The starting design was a 64-residue minibinder against a centromere protein J C-terminal domain-containing protein from Deuterostomia. The structures and binding effects described here, however plausible, were computed rather than measured.

Target sequence: NTYSNLFSTEKHFPDGRKEITFPDQTIKNLFPDGQEESIFPDGTIVRVQRDGNKIIEFNNGQRELHTAQFKRREYPDGTVKTVYTNGHQETKYTSGRIRVKDKDGNVLMDTKL

Starting design: ERLVPFNASDYLRMLYFLLDAYWGLLALSDDDDDDDDDDDEEIAAFLARILDRYNRFKAYAAQQ

The two are predicted to dock like this:
């Protein structure tokens, strides 16, 4: 019964940044260079760059980069997985091993064997 | 600092980006790692909470 009475807090900063705090305590920052940042209550942060690329920082230490050409997840141990628009998946392990799979799961390359 | 009306459409856009990120990577989990089960359950629980909030605000926005 608070839906029609929901309000956000808006702050304007001297450098031109605008901060909006939503009722659930989610924070959205609008930067003067066109970047946006959303900080969710669980600690997850989503940043949208001016060119449309997105950087997501999850609360478990994982980080993602989304571009028009690929999505990439970086794990806390240093492993990096990349998925390309054609469905190919690349995994780079900390050992130096690289494995590439196609969209159907067939291994196209694996430097371990 | 000032109070402004809640912008449901803007909030829903923020949630959609987050859902898109989590949903896409669940489908791409590498099964070579045996400890993925704990991460998958945590991610699924988070997505369920986000989806529930998205549906509630979507219903609120439809009333306006």
């Amino acid at each position: 019964n608070t839906y029609s009475n929901l309000f956000s807090t808006e702050k304007h900063f001297p450098d031109g940044r605008k901060e909006i705090t939503f009722p659930d305590q989610t924070i959205k920052n609008l930067f003067p260079d066109g970047q946006e940042e959303s900080i969710f209550p669980d600690g997850t942060i989503v940043r949208v760059q001016r060119d449309g690329n997105k950087i997501i920082e999850f609360n478990n230490g994982q980080r993602e980069l989304h571009t028009a050409q690929f999505k990439r997840r970086e794990y806390p141990d240093g492993t990096v997985k990349t998925v390309y628009t054609n469905g190919h998946q690349e995994t780079k392990y900390t050992s130096g091993r690289i494995r590439v799979k196609d969209k159907d799961g067939n291994v196209l390359m694996d430097t371990k064997l | 600092e000032r109070l402004v009306p809640f912008n449901a459409s803007d909030y829903l856009r923020m949630l959609y980006f987050l859902l898109d990120a989590y949903w896409g990577l669940l489908a791409l989990s590498d099964d070579d790692d045996d400890d993925d089960d704990d991460d998958d359950e945590e991610i699924a629980a988070f997505l369920a909470r986000i989806l529930d909030r998205y549906n509630r605000f979507k219903a609120y926005a439809a009333q306006q």

A short binder strand paired with the edge of the target's sheet, with Arg2 and Val4 making backbone hydrogen bonds to target Glu10 and Ser8. Binder Phe6 followed in a loop, resting against target Leu6, Phe22 and Pro23. The first helix lay across the target's hydrophobic Phe22, Phe40, Val48, Ile56 and Phe58, while the second reached target Asp24 and Tyr3. Each mutant was compared with the parent sequence, meaning the best design up to that point, and only improvements were carried forward.

The first mutant combined Arg2 to Ala, Phe6 to Ile and Asn7 to Ser, which decreased predicted affinity. In the parent, Arg2 lay against target Glu10 and Phe6 covered a hydrophobic patch, while Asn7 only grazed the target. The mutant could not be placed reliably, leaving the responsible swap unknown.

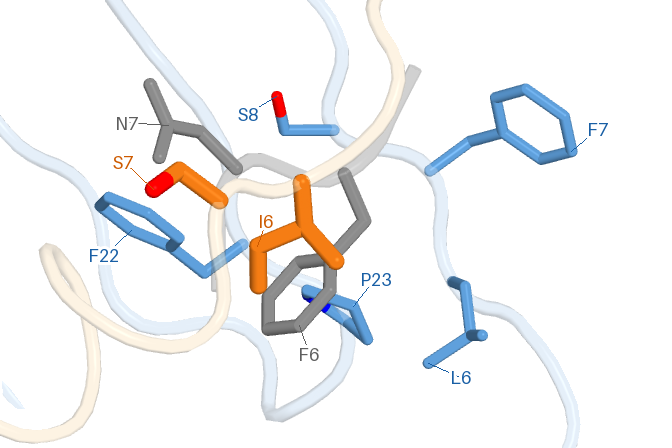
Phe6 to Ile and Asn7 to Ser near target Leu6, Phe22 and Pro23, with old side chains gray, new ones orange and target residues blue. In every panel, a dashed line is a polar contact in that particular model; some don't hold up in repeat predictions, and the text doesn't count them.

The computed effect of Gly24 to Thr on affinity was beneficial. Glycine had made no lasting contact, whereas threonine reached from the first helix to target Glu64 and Lys71. Nearby, binder Tyr22 gained hydrogen bonds to target Asp42 and Thr44. The added side chain probably filled a gap, and Thr24 joined the parent sequence.

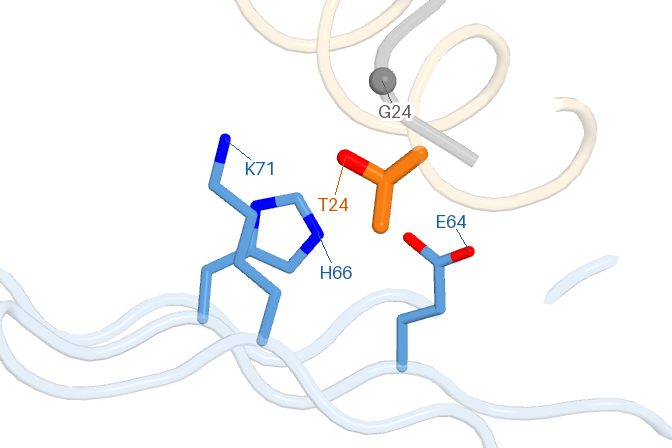
Gly24 to Thr beside target Glu64, His66 and Lys71.

Tyr11 to Phe, Leu15 to Phe and Leu28 to Gln rendered the modelled binder far less sticky. No dependable pose emerged. The swaps removed the Tyr11 hydroxyl near target Asp24, enlarged a residue beside target Phe40 and put a polar group where Leu28 had met target Val83. Any of these could have contributed.

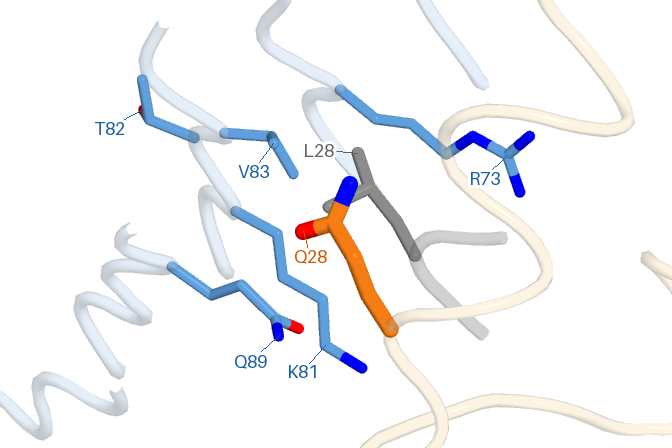
Leu28 to Gln beside target Lys81, Val83 and Gln89.

Introducing Leu18 to Ala and Arg53 to Phe left predicted binding about the same. Ala18 still touched target Phe40 but no longer reached Thr44. Binder position 53 traded a salt bridge with target Asp24 for contact with Phe40, so the new ring may have offset the losses.

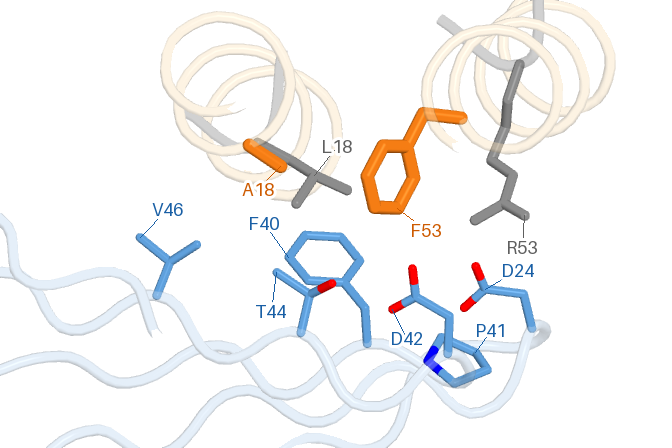
Leu18 to Ala and Arg53 to Phe around target Asp24, Phe40 and Thr44.

Phe6 to Val with Leu18 to Lys largely spared computed affinity. Valine kept the contacts of the old ring and added target Phe7. Lys18 stayed against target Phe40 and formed a salt bridge with Asp42, showing how lysine can offer both a hydrocarbon stem and a charged tip. Binder Tyr22, however, lost its hydrogen bond to that aspartate.

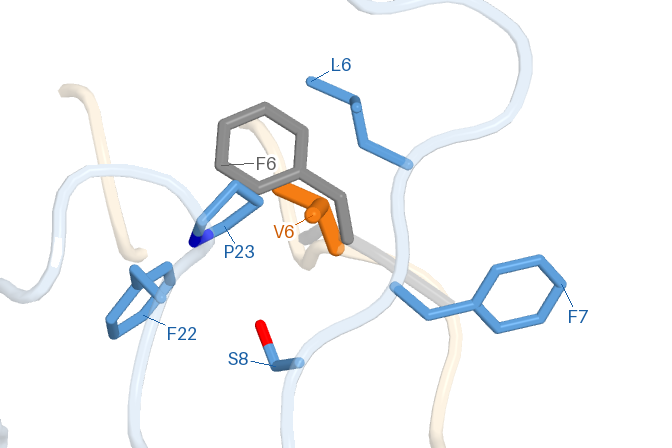
Phe6 to Val among target Leu6, Phe7, Phe22 and Pro23.

Within the binder's strand, Arg2 to Gln did not appreciably alter predicted affinity. The salt bridge and packing with target Glu10 disappeared, but the backbone hydrogen bond survived, suggesting that strand pairing mattered more here than charge.

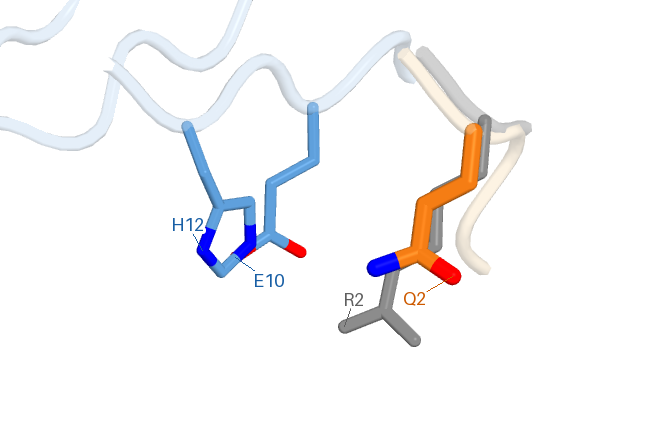
Arg2 to Gln beside target Glu10 and His12.

For Val4 to Asn, Tyr60 to Met and Gln64 to Ser, the expected effect on affinity was detrimental. Val4 had nestled against target Ser8 and Glu10, Tyr60 had hydrogen-bonded to the backbone of target Tyr3, and Gln64 had no regular partner. The mutant's placement was uncertain, but asparagine favors strands less than valine does, and methionine lacks tyrosine's hydroxyl.

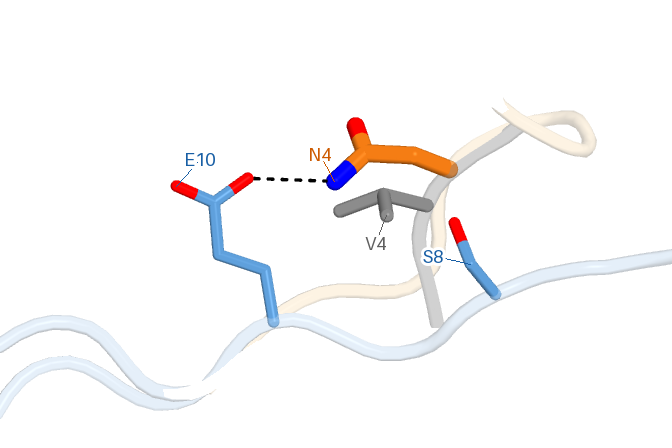
Val4 to Asn beside target Ser8 and Glu10.

Glu1 to Gln and Ser29 to Ala made the binder neither noticeably more nor less sticky in the predictions. Gln1 leaned on target Lys11 as glutamate had, and position 29 still only brushed target Arg73. Both positions appeared peripheral.

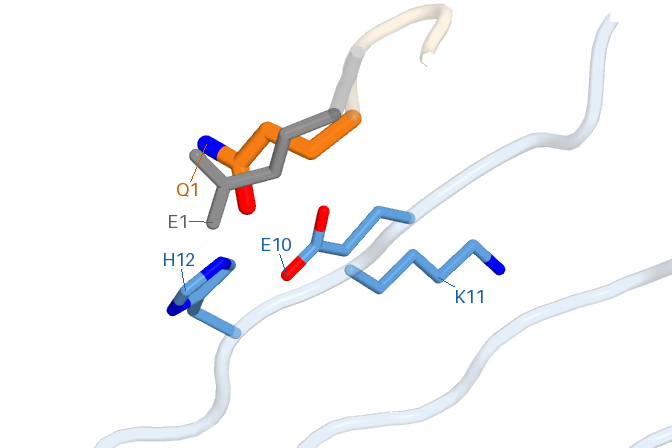
Glu1 to Gln near target Glu10, Lys11 and His12.

Introducing Val4 to Tyr and Asp31 to Leu lowered predicted binding. Tyr4 preserved strand pairing but stopped packing against target Ser8, and binder Arg2 lost its salt bridge to target Glu10. In the loop after the first helix, Leu31 gave up a hydrogen bond to target Gln89, though a backbone hydrogen bond to Lys101 appeared. Either swap could have been costly.

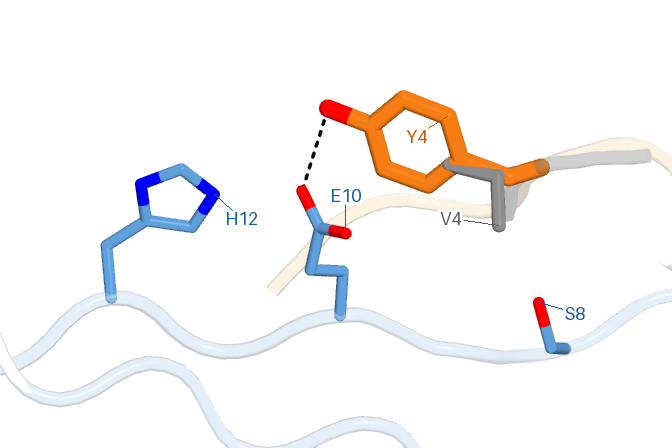
Val4 to Tyr beside target Ser8, Glu10 and His12.

The mutant carrying Tyr11 to Leu and Leu19 to Ile boosted computed affinity. Leu11 gave up tyrosine's hydrogen bond to target Asp24 but sat against Phe22, Asp24 and now Thr26, while binder Leu15 settled onto target Phe40. Position 19 stayed clear of the target. Since the earlier mutant with Phe11 had fared badly, leucine's shape may have mattered more than simply losing the hydroxyl. Both swaps were kept.

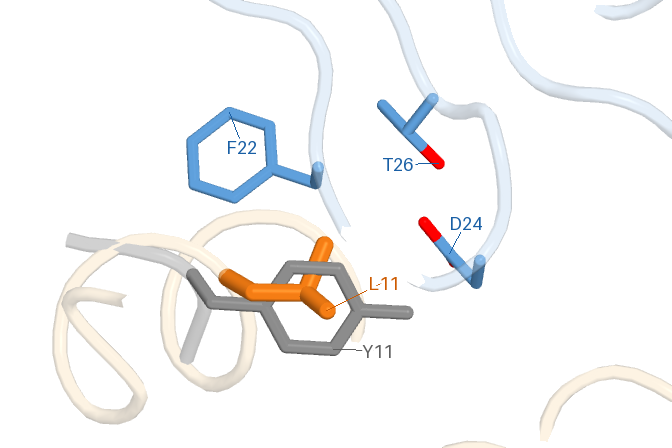
Tyr11 to Leu against target Phe22, Asp24 and Thr26.

Within the strand, Arg2 to Tyr and Val4 to Arg sharply decreased predicted affinity. The backbone pairing held, Tyr2 met target His12, and Arg4 took over the salt bridge to target Glu10. Packing against target Ser8 was again lost, but these contacts hardly explained so large a drop.

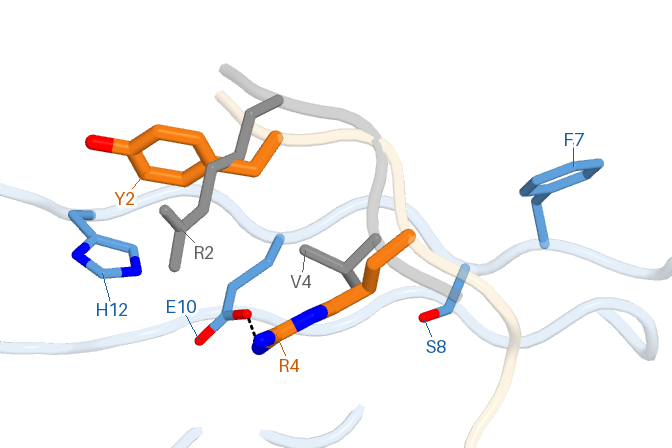
Arg2 to Tyr and Val4 to Arg along target Ser8, Glu10 and His12.

The modelled effect of Phe6 to Tyr with Tyr60 to Gln on affinity was strongly detrimental. Both original rings had rested on target Leu6. With no trustworthy structure for the mutant, a hydroxyl intruding on the hydrophobic patch and the missing ring at position 60 were only possible explanations.

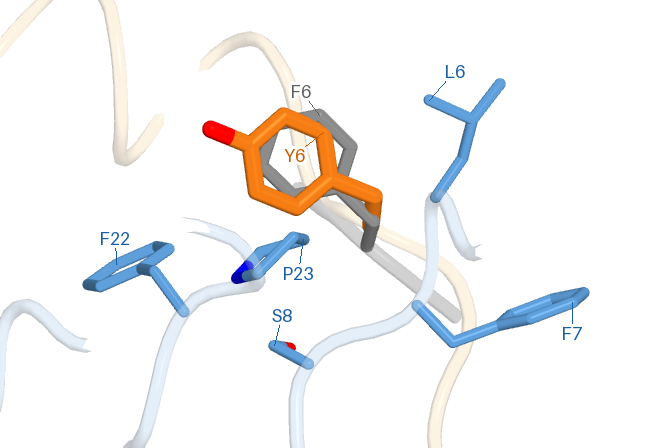
Phe6 to Tyr near target Leu6, Phe7, Phe22 and Pro23.

Phe6 to Tyr, now paired with Leu25 to Ile, left the binder far less sticky by prediction. Leu25 had touched target Phe58 and Arg73, and isoleucine, which branches near the backbone, suits helices less well. The pose was again unresolved. Suspicion fell on the shared Tyr6, although it was never tested alone.

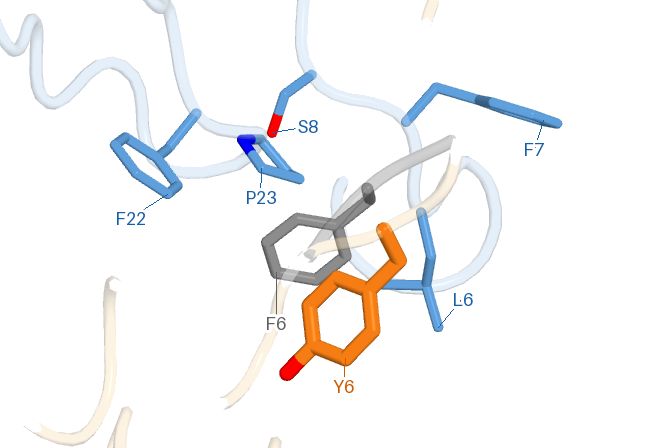
Phe6 to Tyr with target Leu6, Phe7, Ser8, Phe22 and Pro23.

Introducing Leu26 to Phe, Asp39 to Ser and Ala59 to Phe greatly lowered computed binding. Ser39 lost aspartate's hydrogen bond to target Gln62, while position 26 still skimmed target Arg73 and position 59 remained unengaged. Such modest changes did not account for the size of the loss.

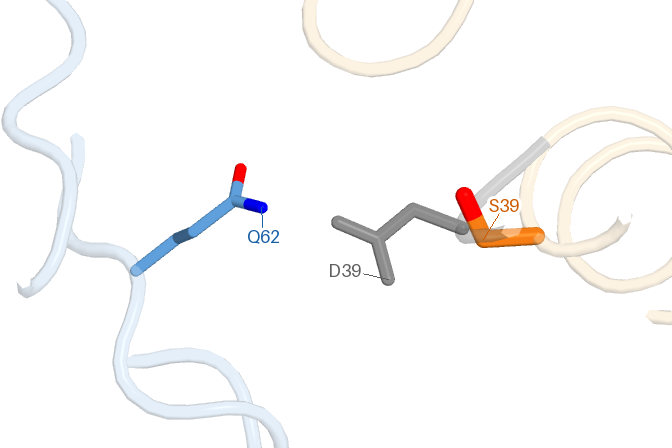
Asp39 to Ser near target Gln62.

Leu18 to Ile with Leu25 to Phe severely compromised predicted affinity. Ile18 lost touch with target Phe40 and Thr44. Phe25 kept leucine's partners, but binder Ala21 parted from target Phe58. The bulkier ring may have disturbed the helix's seating, or the Phe40 contact, which Ala18 and Lys18 had both preserved, may have been important.

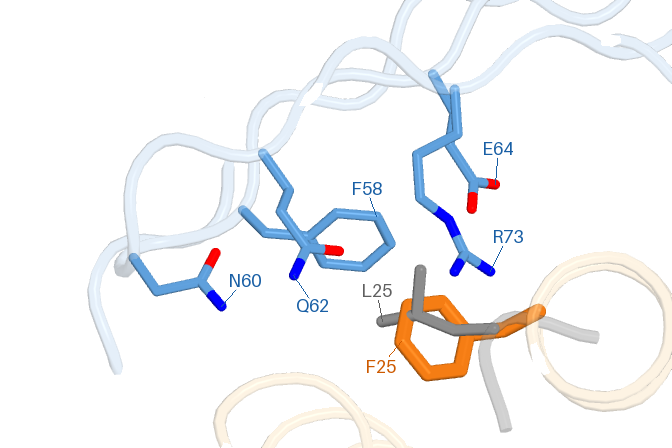
Leu25 to Phe among target Phe58, Glu64 and Arg73.

The swaps Leu3 to Arg and Ala27 to Leu increased the binder's predicted affinity. Arg3 lay against target Phe7 as leucine had, and Leu27 just reached target Gln89. Elsewhere, binder Arg13 regained a salt bridge with target Glu36, but that had also happened in much poorer mutants, so the contacts gave no clear explanation. Both swaps entered the parent sequence.

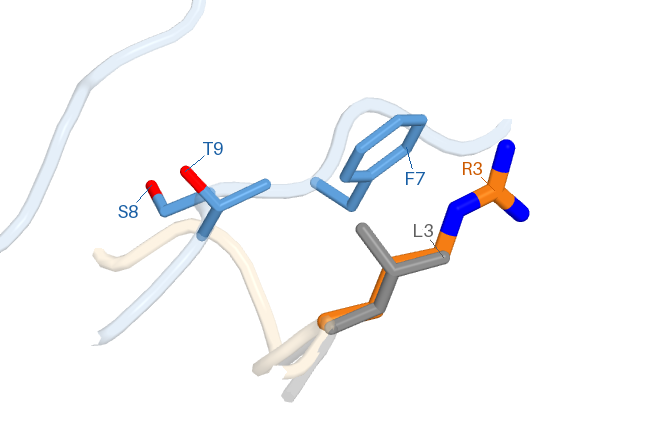
Leu3 to Arg beside target Phe7, Ser8 and Thr9.

The expected effect of Met14 to Asp on affinity was detrimental. Methionine had spanned target Phe22, Lys28 and Phe40. Aspartate gained a salt bridge to target Lys28 and a hydrogen bond to Ser38, but lost Phe22 and approached the like charge of Glu36. The new polar bonds apparently could not repay the cost of putting a charge in a largely hydrophobic site.

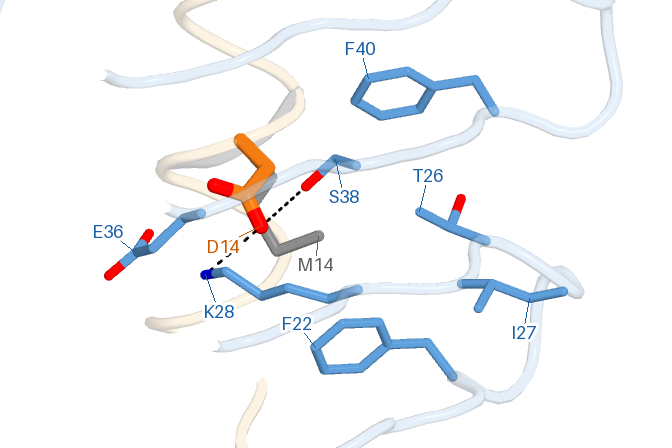
Met14 to Asp among target Phe22, Lys28, Glu36, Ser38 and Phe40.

Leu25 to Ala, Arg53 to Lys and Gln63 to Ser rendered the modelled binder stickier. Ala25 let go of target Phe58 but stayed against Arg73. Lys53 kept the salt bridge to target Asp24 and added packing there, while Ser63 lost a glancing contact with target Tyr3. A small, helix-favoring residue at position 25 may have eased the fit, though no swap was isolated. All three were kept.

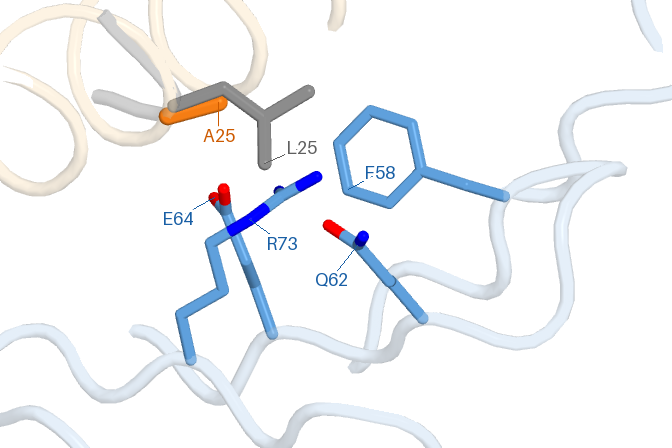
Leu25 to Ala among target Phe58, Glu64 and Arg73.

Introducing Phe6 to His and Tyr22 to Leu steeply lowered predicted binding. No reliable complex was obtained. Histidine would bring polarity to the patch around target Phe22, and leucine could not reproduce the hydrogen bond from binder Tyr22 to target Asp42, so both were plausible causes.

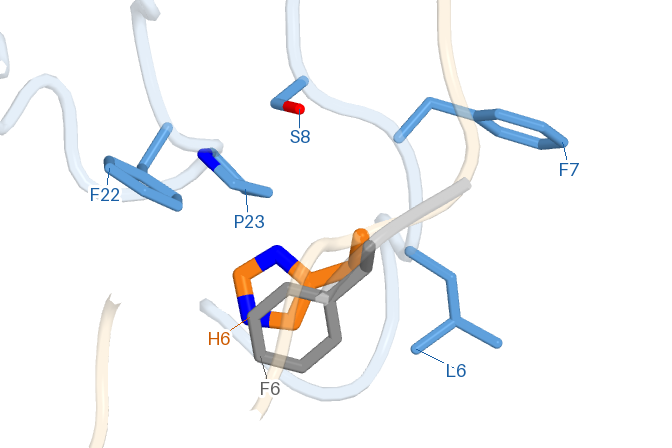
Phe6 to His near target Leu6, Phe7, Phe22 and Pro23.

The best design overall therefore carried Leu3 to Arg, Tyr11 to Leu, Leu19 to Ile, Gly24 to Thr, Leu25 to Ala, Ala27 to Leu, Arg53 to Lys and Gln63 to Ser. It was predicted to bind far better than the starting design, with a confidently modelled interface.

Final design: ERRVPFNASDLLRMLYFLIDAYWTALLLSDDDDDDDDDDDEEIAAFLARILDKYNRFKAYAASQ

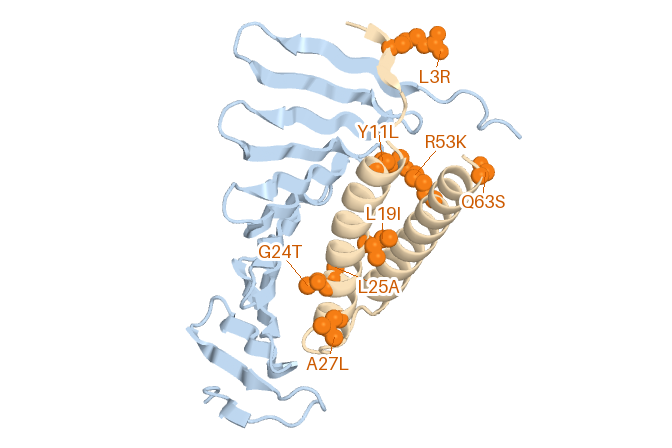
The final complex, with the target pale blue, the binder pale orange and side chains that differ from the start as orange spheres.

For this target, the predictions favored a short strand paired with target Ser8 and Glu10, with valine at binder position 4, followed by a nonpolar residue, phenylalanine or possibly valine, at position 6. Along the first helix, binder Leu11, Met14, Leu15, Phe17, Leu18 and Ala21 covered the hydrophobic face running from target Phe22 to Phe58, and binder Leu27 and Leu28 met target Val83. Threonine at position 24 was the only gain traced to a single swap. Polar contacts bordered this core, linking binder Asp10, Arg13, Asp20, Tyr22 and Lys53 to target Lys28, Glu36, Lys71, Asp42 and Asp24, respectively.

The predictions most directly disfavored aspartate at binder position 14. Mutants with several swaps also argued, less conclusively, against polar rings at position 6, against replacing Val4, and against isoleucine or phenylalanine at position 25, where the best design had alanine.